# Reshaping a nanobody against a NifU-like domain

The surface our binder covered was a patchwork of helix, strand and loop, with aromatic rings and exposed backbone. It belonged to the NIF system FeS cluster assembly NifU N-terminal domain-containing protein from Nevskiaceae. Every structure and every verdict on binding here came from computation, and none from measurement.

The target: MSAPNAYGYPGPIWARFSAPTHVGDLDRPQGRLLLVEVGSPSAKSLLRLQLDLVDGGVAAARFKAYGCPTTIAVGEWLAAWLEHNTVARWPDLHAMQIREALEIPDDRAHCALMGEDAVRALHQQVAA

The starting nanobody: EVQLVESGGGLVQAGGSLRLSCVASGIDIKDRYIAWYRQPPGNERDWVATIYGEVIAVADSVKGRFTVSRDNAKNTLYLQMNSLEPEDTATYYCWDLFEEIWGQGTLVTVSS

The predicted pose of the binder on its target:
Amino acid sequence: MSAPNAYGYPGPIWARFSAPTHVGDLDRPQGRLLLVEVGSPSAKSLLRLQLDLVDGGVAAARFKAYGCPTTIAVGEWLAAWLEHNTVARWPDLHAMQIREALEIPDDRAHCALMGEDAVRALHQQVAA
Amino acid sequence: EVQLVESGGGLVQAGGSLRLSCVASGIDIKDRYIAWYRQPPGNERDWVATIYGEVIAVADSVKGRFTVSRDNAKNTLYLQMNSLEPEDTATYYCWDLFEEIWGQGTLVTVSS
Repeated sequence: MSAPNAYGYPGPIWARFSAPTHVGDLDRPQGRLLLVEVGSPSAKSLLRLQLDLVDGGVAAARFKAYGCPTTIAVGEWLAAWLEHNTVARWPDLHAMQIREALEIPDDRAHCALMGEDAVRALHQQVAA
Repeated sequence: EVQLVESGGGLVQAGGSLRLSCVASGIDIKDRYIAWYRQPPGNERDWVATIYGEVIAVADSVKGRFTVSRDNAKNTLYLQMNSLEPEDTATYYCWDLFEEIWGQGTLVTVSS
């Protein structure tokens, strides 16, 4: 199968990179606001997630990201995933699930690990 | 303070061309995800094109007609619009993902 774009990014990554819909900050959160940030500017890779937690569910999630097209796509996928998955499901999320959903190649596997790390950090905030 | 300022819009006949500019200050555009959006009269904003590093994505509706380029020395992003159609009439905005800022927009009107 030929690549979906001139750069060879998988279709799920390219779609989310091109026109993400979960970028930014939450406007008016209704419940508990959670925020985590993983990565660093020195690693040239950073993923920030912000979400509005209401009764164990996520009313809205937003991200900002810094890195490569795959990092953007992970942020977008994960924000959408959080909006459809209650806190009880967060321990079930693993980097392999992210990799499979976005078709992330081996040389970008660290982007999926960033996503898993972000959800683990969010879960620790809730459990504390 | 981060600012984005669009310019280059105007009235043009169908089939014509325009080049839009987005001048950035307070950020270095070579390191940023910056996109062009447009808002047709009475409609929502639609994604047009994105540049992030050396990667450029262009919406299918304008692919082959619109191109994106960047002049890092001038901290300026360009949108070259060719073969313009009346459906391209809109206010065009640039947007920085990380700061979540929009420019004020530049109006493009394509007459039939």

Residues are numbered sequentially along each chain, without an antibody numbering scheme. Each mutant was made from the running best and compared with it, and edits always refer to the binder.

## 1. Y33N+V55I

Y33N+V55I was predicted to enhance affinity, and became the running best. In CDR1, Y33 had lain against target F17, P20 and I72, hydrogen-bonding to the backbone of F17 and S18. The smaller asparagine kept I72 and bonded to target G67's backbone, a bond that binder Y52 lost. In CDR2, isoleucine retained valine's contacts with target Y7, W14, F17 and P69 and also reached Y9. Binder R32 settled against target Y66 too. A fuller hydrophobic fit may have helped, but neither edit could claim the credit alone.

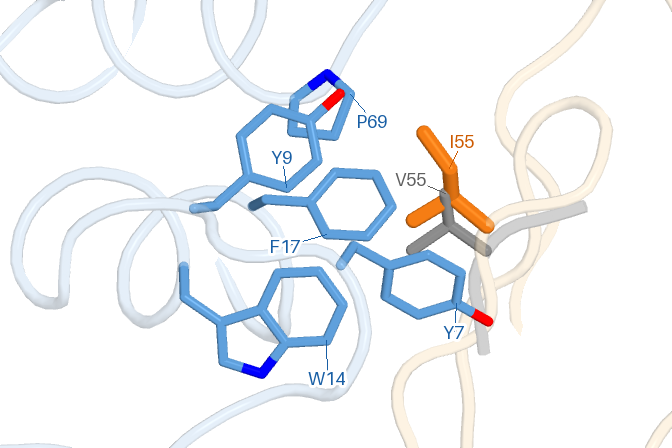
V55I beside target Y7, Y9, W14, F17 and P69, with the old side chain gray, the new one orange and the target's residues blue. Each close-up shows one of several predicted models, with close polar atoms joined by dashes; the text goes by what most predictions agree on, which may be fewer bonds.

## 2. A57G+F98H

A57G+F98H rendered the binder far less potent in the prediction, with no reliable pose. CDR2's A57 had nestled against target W14, F17 and S18, while CDR3's F98 had covered target L46, R48, K64, A65 and Y66. Glycine removes a methyl and histidine is more polar than phenylalanine, so either could have cost hydrophobic contact.

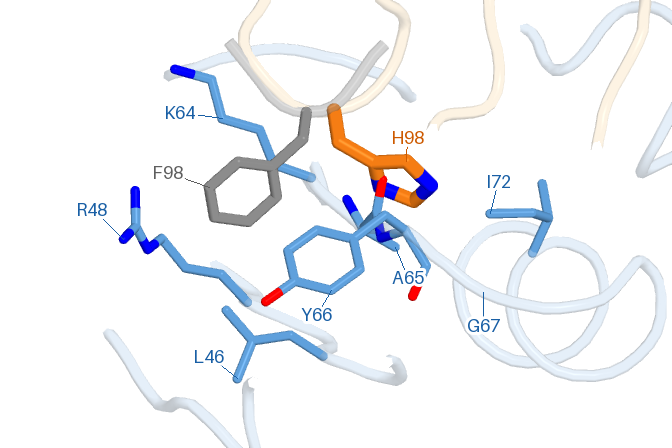
F98H laid onto the earlier design's pose, near target L46, R48, K64, A65 and Y66.

## 3. I34L+E100T

With I34L+E100T, the modelled binder appeared to bind more tightly, and both edits were carried forward. Position 34 in CDR1 had no steady target contact before or after. In CDR3, E100 had touched target G24, uncomfortably near the like charge of D25. Neutral threonine instead leaned on target K64 and hydrogen-bonded to it. Relief of repulsion was a plausible explanation, though L34 might have contributed indirectly.

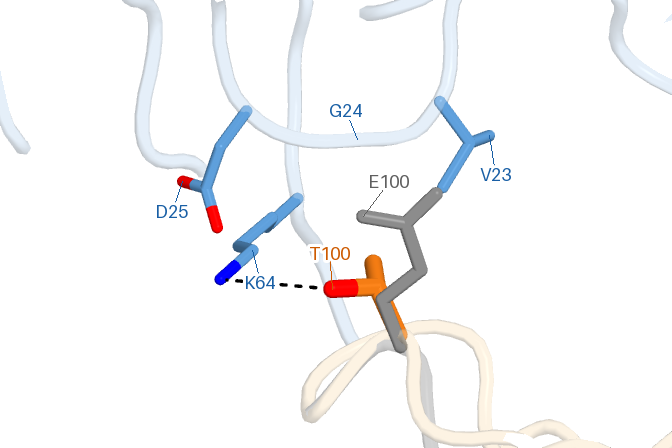
E100T with target V23, G24, D25 and K64.

## 4. Y52L+I55L

Y52L+I55L sharply weakened predicted affinity, and the complex could not be placed with confidence. Binder Y52 had spread its ring across target F17, G67 and C68, and I55 had sat in the aromatic patch around target W14. Both replacements were hydrophobic, which suggested that shape mattered at one or both positions.

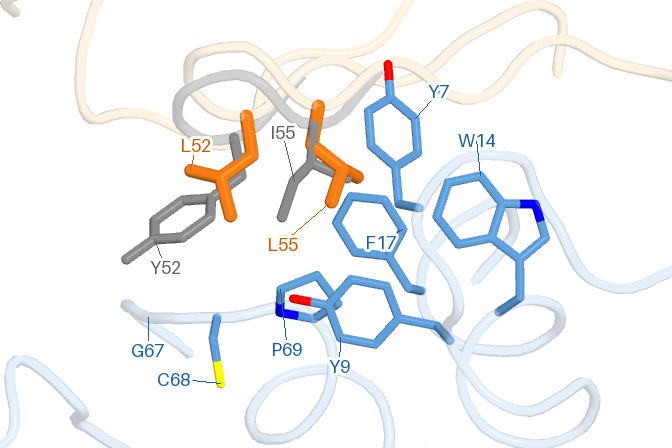
Y52L and I55L among target Y7, Y9, W14, F17, G67, C68 and P69.

## 5. R32Y+E54F

Honestly, the R32Y+E54F mutant looked like a big step backward in the model, which found no dependable pose. Binder R32 had rested on target Y66, an arrangement that suits arginine's flat, charged tip. Binder E54 had bonded to target Y7 through its backbone, which phenylalanine could also supply. Suspicion therefore leaned toward R32Y, although this pair could not settle it.

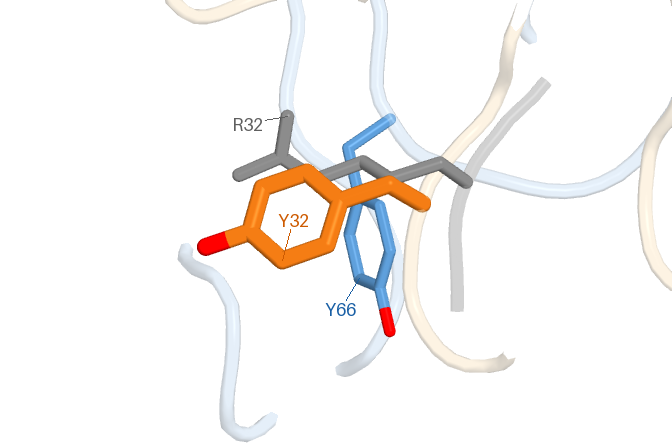
R32Y next to target Y66.

## 6. T50F+A57Y

T50F+A57Y was a strongly affinity-reducing change in the computed complex. CDR2's T50 had touched target F17 and bonded to the backbone of S18; phenylalanine met F17 and I72 but gave up that bond. Tyrosine at 57 reached target Y7, Y9, W14 and P69, with a hydrogen bond to Y9. However, the pose shifted, costing binder D31 its salt bridge with target K44 and binder R32 its contact with Y66. The added bulk probably levered the binder out of position.

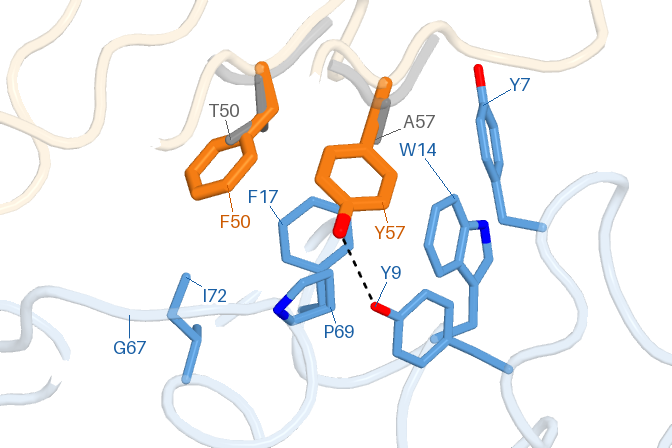
T50F and A57Y near target Y7, Y9, W14, F17, P69 and I72, with the old binder laid onto the new pose.

## 7. I56E+F98D

I56E+F98D left the binder much less potent by prediction, without a trustworthy pose. CDR2's I56 had used only its backbone to bond to target Y7. Aspartate at 98 replaced the broad ring over the target's strands with a short, charged group. Target R48 and K64 might seem inviting to an acid, but lost nonpolar contact could have outweighed any attraction. I56E might also have been costly.

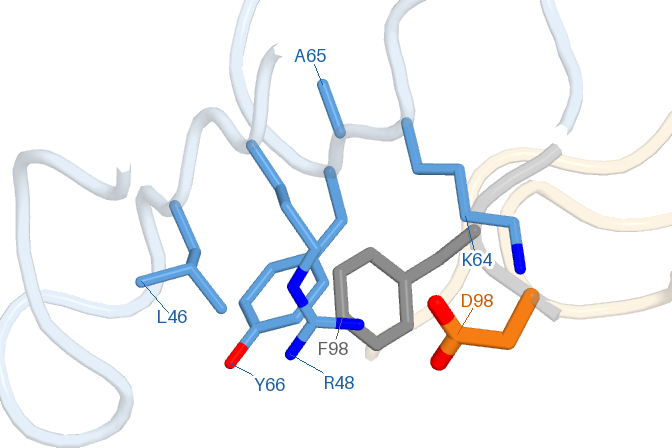
F98D laid onto the earlier design's pose, beside target L46, R48, K64, A65 and Y66.

## 8. N33R+L97F

With N33R+L97F, the binder was expected to bind far less tightly. Arginine abandoned target G67 and I72 for F17, S18 and P20, much like the original tyrosine. Phenylalanine at 97, in CDR3, kept target V23 and I72 but traded A65 for F63. Binder Y52 regained its bond to G67, while the D31 salt bridge and the R32 contact disappeared. The larger residues seemed to push the interface back toward its starting arrangement.

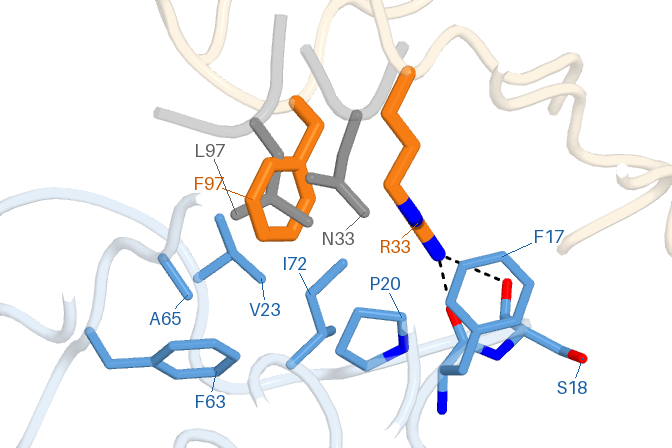
N33R and L97F with target F17, S18, P20, V23, F63, A65 and I72.

## 9. L97S

L97S by itself greatly weakened computed affinity, and no convincing complex emerged. Leucine had filled the space between target V23, A65 and I72. Serine is small and polar, so it probably left that greasy hollow unfilled.

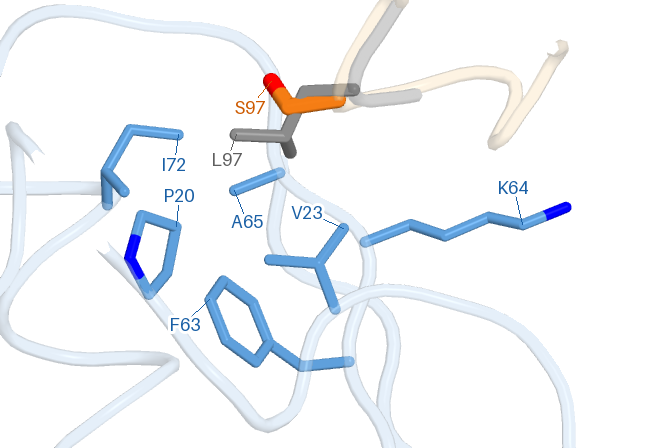
L97S amid target P20, V23, F63, K64, A65 and I72.

## 10. D31E

The D31E mutant looked like a wash in the prediction and was not kept. Glutamate preserved CDR1's salt bridge with target K44, and binder K30 no longer sat close to that lysine. Apparently either length of acid could serve.

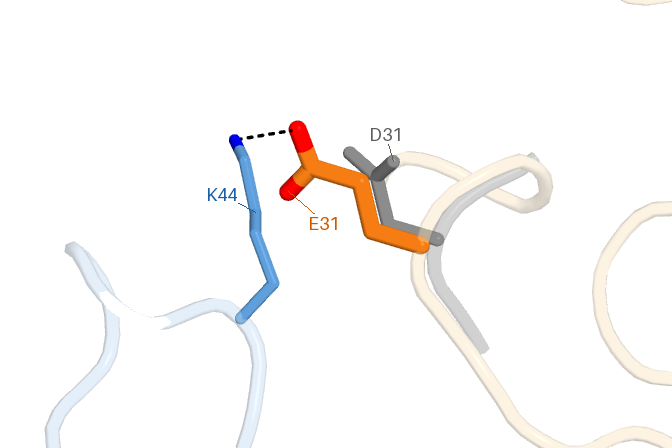
D31E with target K44.

## 11. I55L+E99L

I55L+E99L was modelled as a large loss of affinity. Leucine at 55 still met target Y7, Y9, F17 and P69 but lost W14, and binder R32 came away from target Y66. Position 99 in CDR3 only grazed target K64 in either form. This second setback involving I55L hinted that isoleucine's branching fitted better, though that edit was never tested alone.

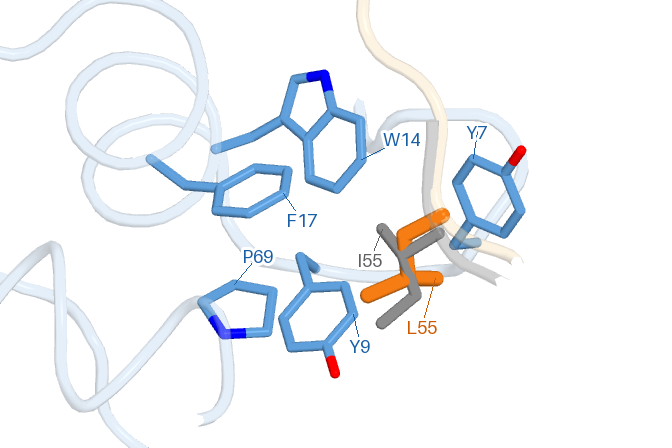
I55L against target Y7, Y9, W14, F17 and P69.

## 12. Y52R

Y52R rendered the binder far less potent in the calculation, and its placement became uncertain. This time the loss belonged to position 52 alone. A flexible, charged chain was presumably a poor substitute for a ring lying over target F17, G67 and C68.

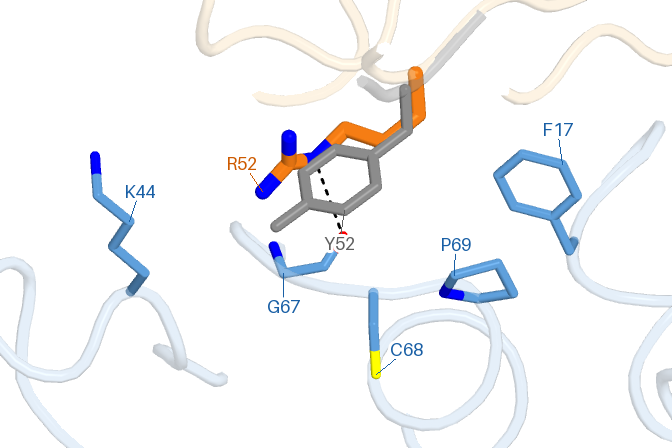
Y52R near target F17, K44, G67, C68 and P69.

## 13. D31N+Y52K

With D31N+Y52K, the binder was predicted to bind much less tightly, again with no settled pose. Asparagine removed the charge that had paired with target K44, and lysine removed the ring at 52. Given Y52R, the lysine might have been enough, so the salt bridge's worth remained unclear.

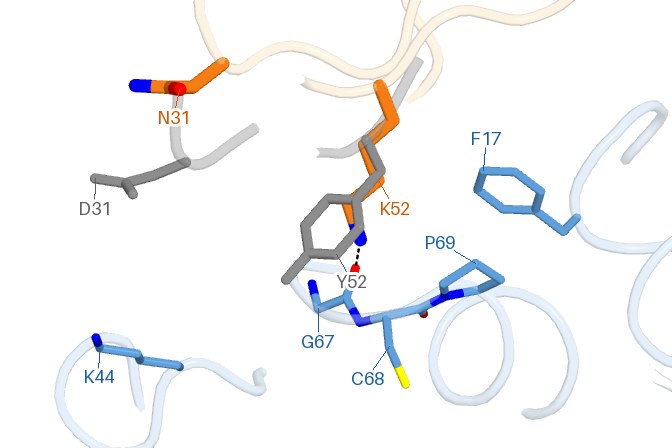
D31N and Y52K with target F17, K44, G67, C68 and P69.

## 14. E54F

E54F left predicted affinity about where it was, and the running best stood. The backbone bond to target Y7 survived, and neither side chain made a steady contact. That pointed to R32Y, alone or in combination, as the trouble in the fifth mutant.

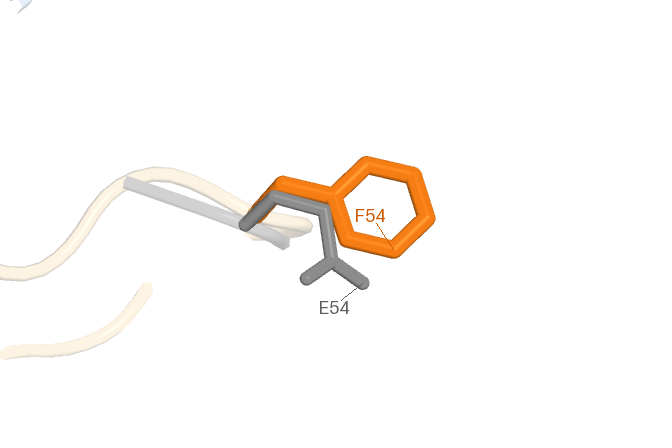
E54F, with no target residue close enough to be drawn.

## 15. Y52R+I56Y

The Y52R+I56Y mutant looked like a step backward in the model. Arginine touched target F17 and G67 and bonded to the backbone of K44, but lost C68. Tyrosine at 56 kept the backbone bond to target Y7. The decline was milder than with Y52R alone, and the contacts did not reveal why.

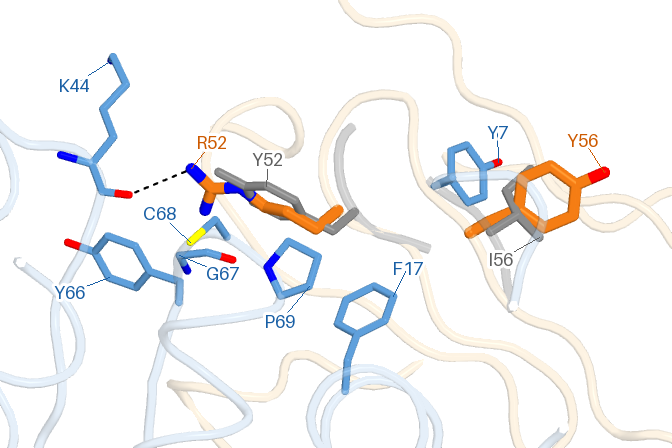
Y52R and I56Y near target Y7, F17, K44, Y66, G67, C68 and P69.

## 16. E99S

E99S was computed to be an affinity-enhancing change and became the running best. Like glutamate, serine merely brushed target K64. Meanwhile binder F98 lost contact with target R48, and binder T100 lost its hydrogen bond to K64. The contacts did not explain the gain; an effect on CDR3's shape was one possibility.

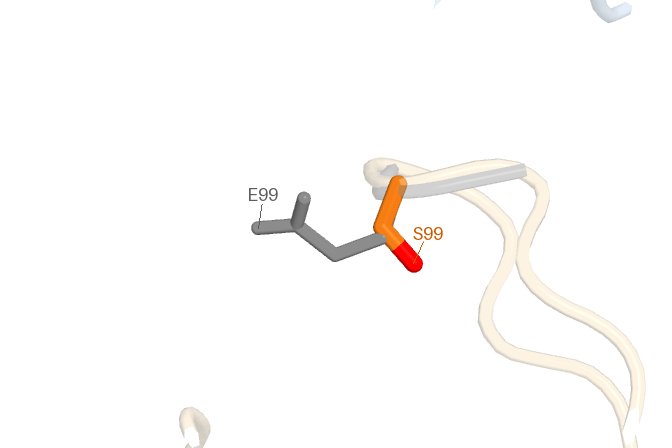
E99S, with no target residue near enough to be shown.

## What this target wanted from a binder

The best design overall carried Y33N+I34L+V55I+E99S+E100T, and its confidently modelled interface was predicted to be far better than the starting one.

Its sequence: EVQLVESGGGLVQAGGSLRLSCVASGIDIKDRNLAWYRQPPGNERDWVATIYGEIIAVADSVKGRFTVSRDNAKNTLYLQMNSLEPEDTATYYCWDLFSTIWGQGTLVTVSS

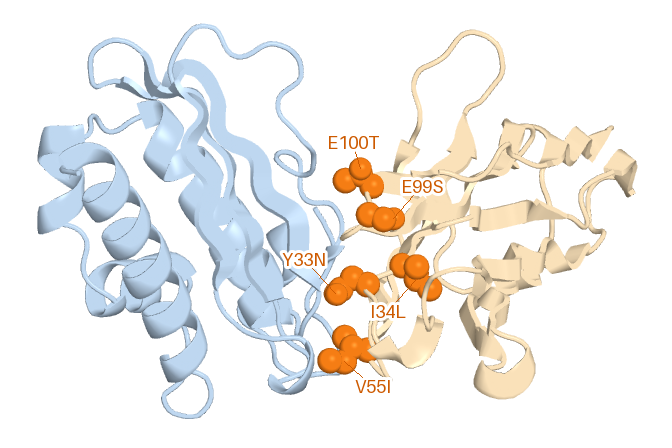
The whole final complex, with the target pale blue, the binder pale orange and side chains that differ from the start as orange spheres.

The predictions favored a close hydrophobic fit. The clearest evidence, from single edits, supported binder Y52 over target F17, G67 and C68, and binder L97 between target V23, A65 and I72. Paired edits suggested isoleucine at 55 for the aromatic patch, phenylalanine at 98 for the strands, and small residues at 50 and 57. Framework W47 against target S18 and A19, and CDR3's W95 against V23, stayed in the interface but were never varied.

Around that core, the predictions favored compact asparagine at binder position 33, arginine at 32 against target Y66, and small neutral residues at 99 and 100. Either acid served at 31 opposite target K44. Positions 54 and 56 held target Y7 through their backbones, and 54 tolerated a very different side chain.

The changes to avoid, by these predictions, were replacing the ring at 52 and putting a small polar residue at 97. With less certainty, they also included polar residues at 98, leucine at 55, an acid near target D25, and extra bulk at 33, 50, 57 or 97.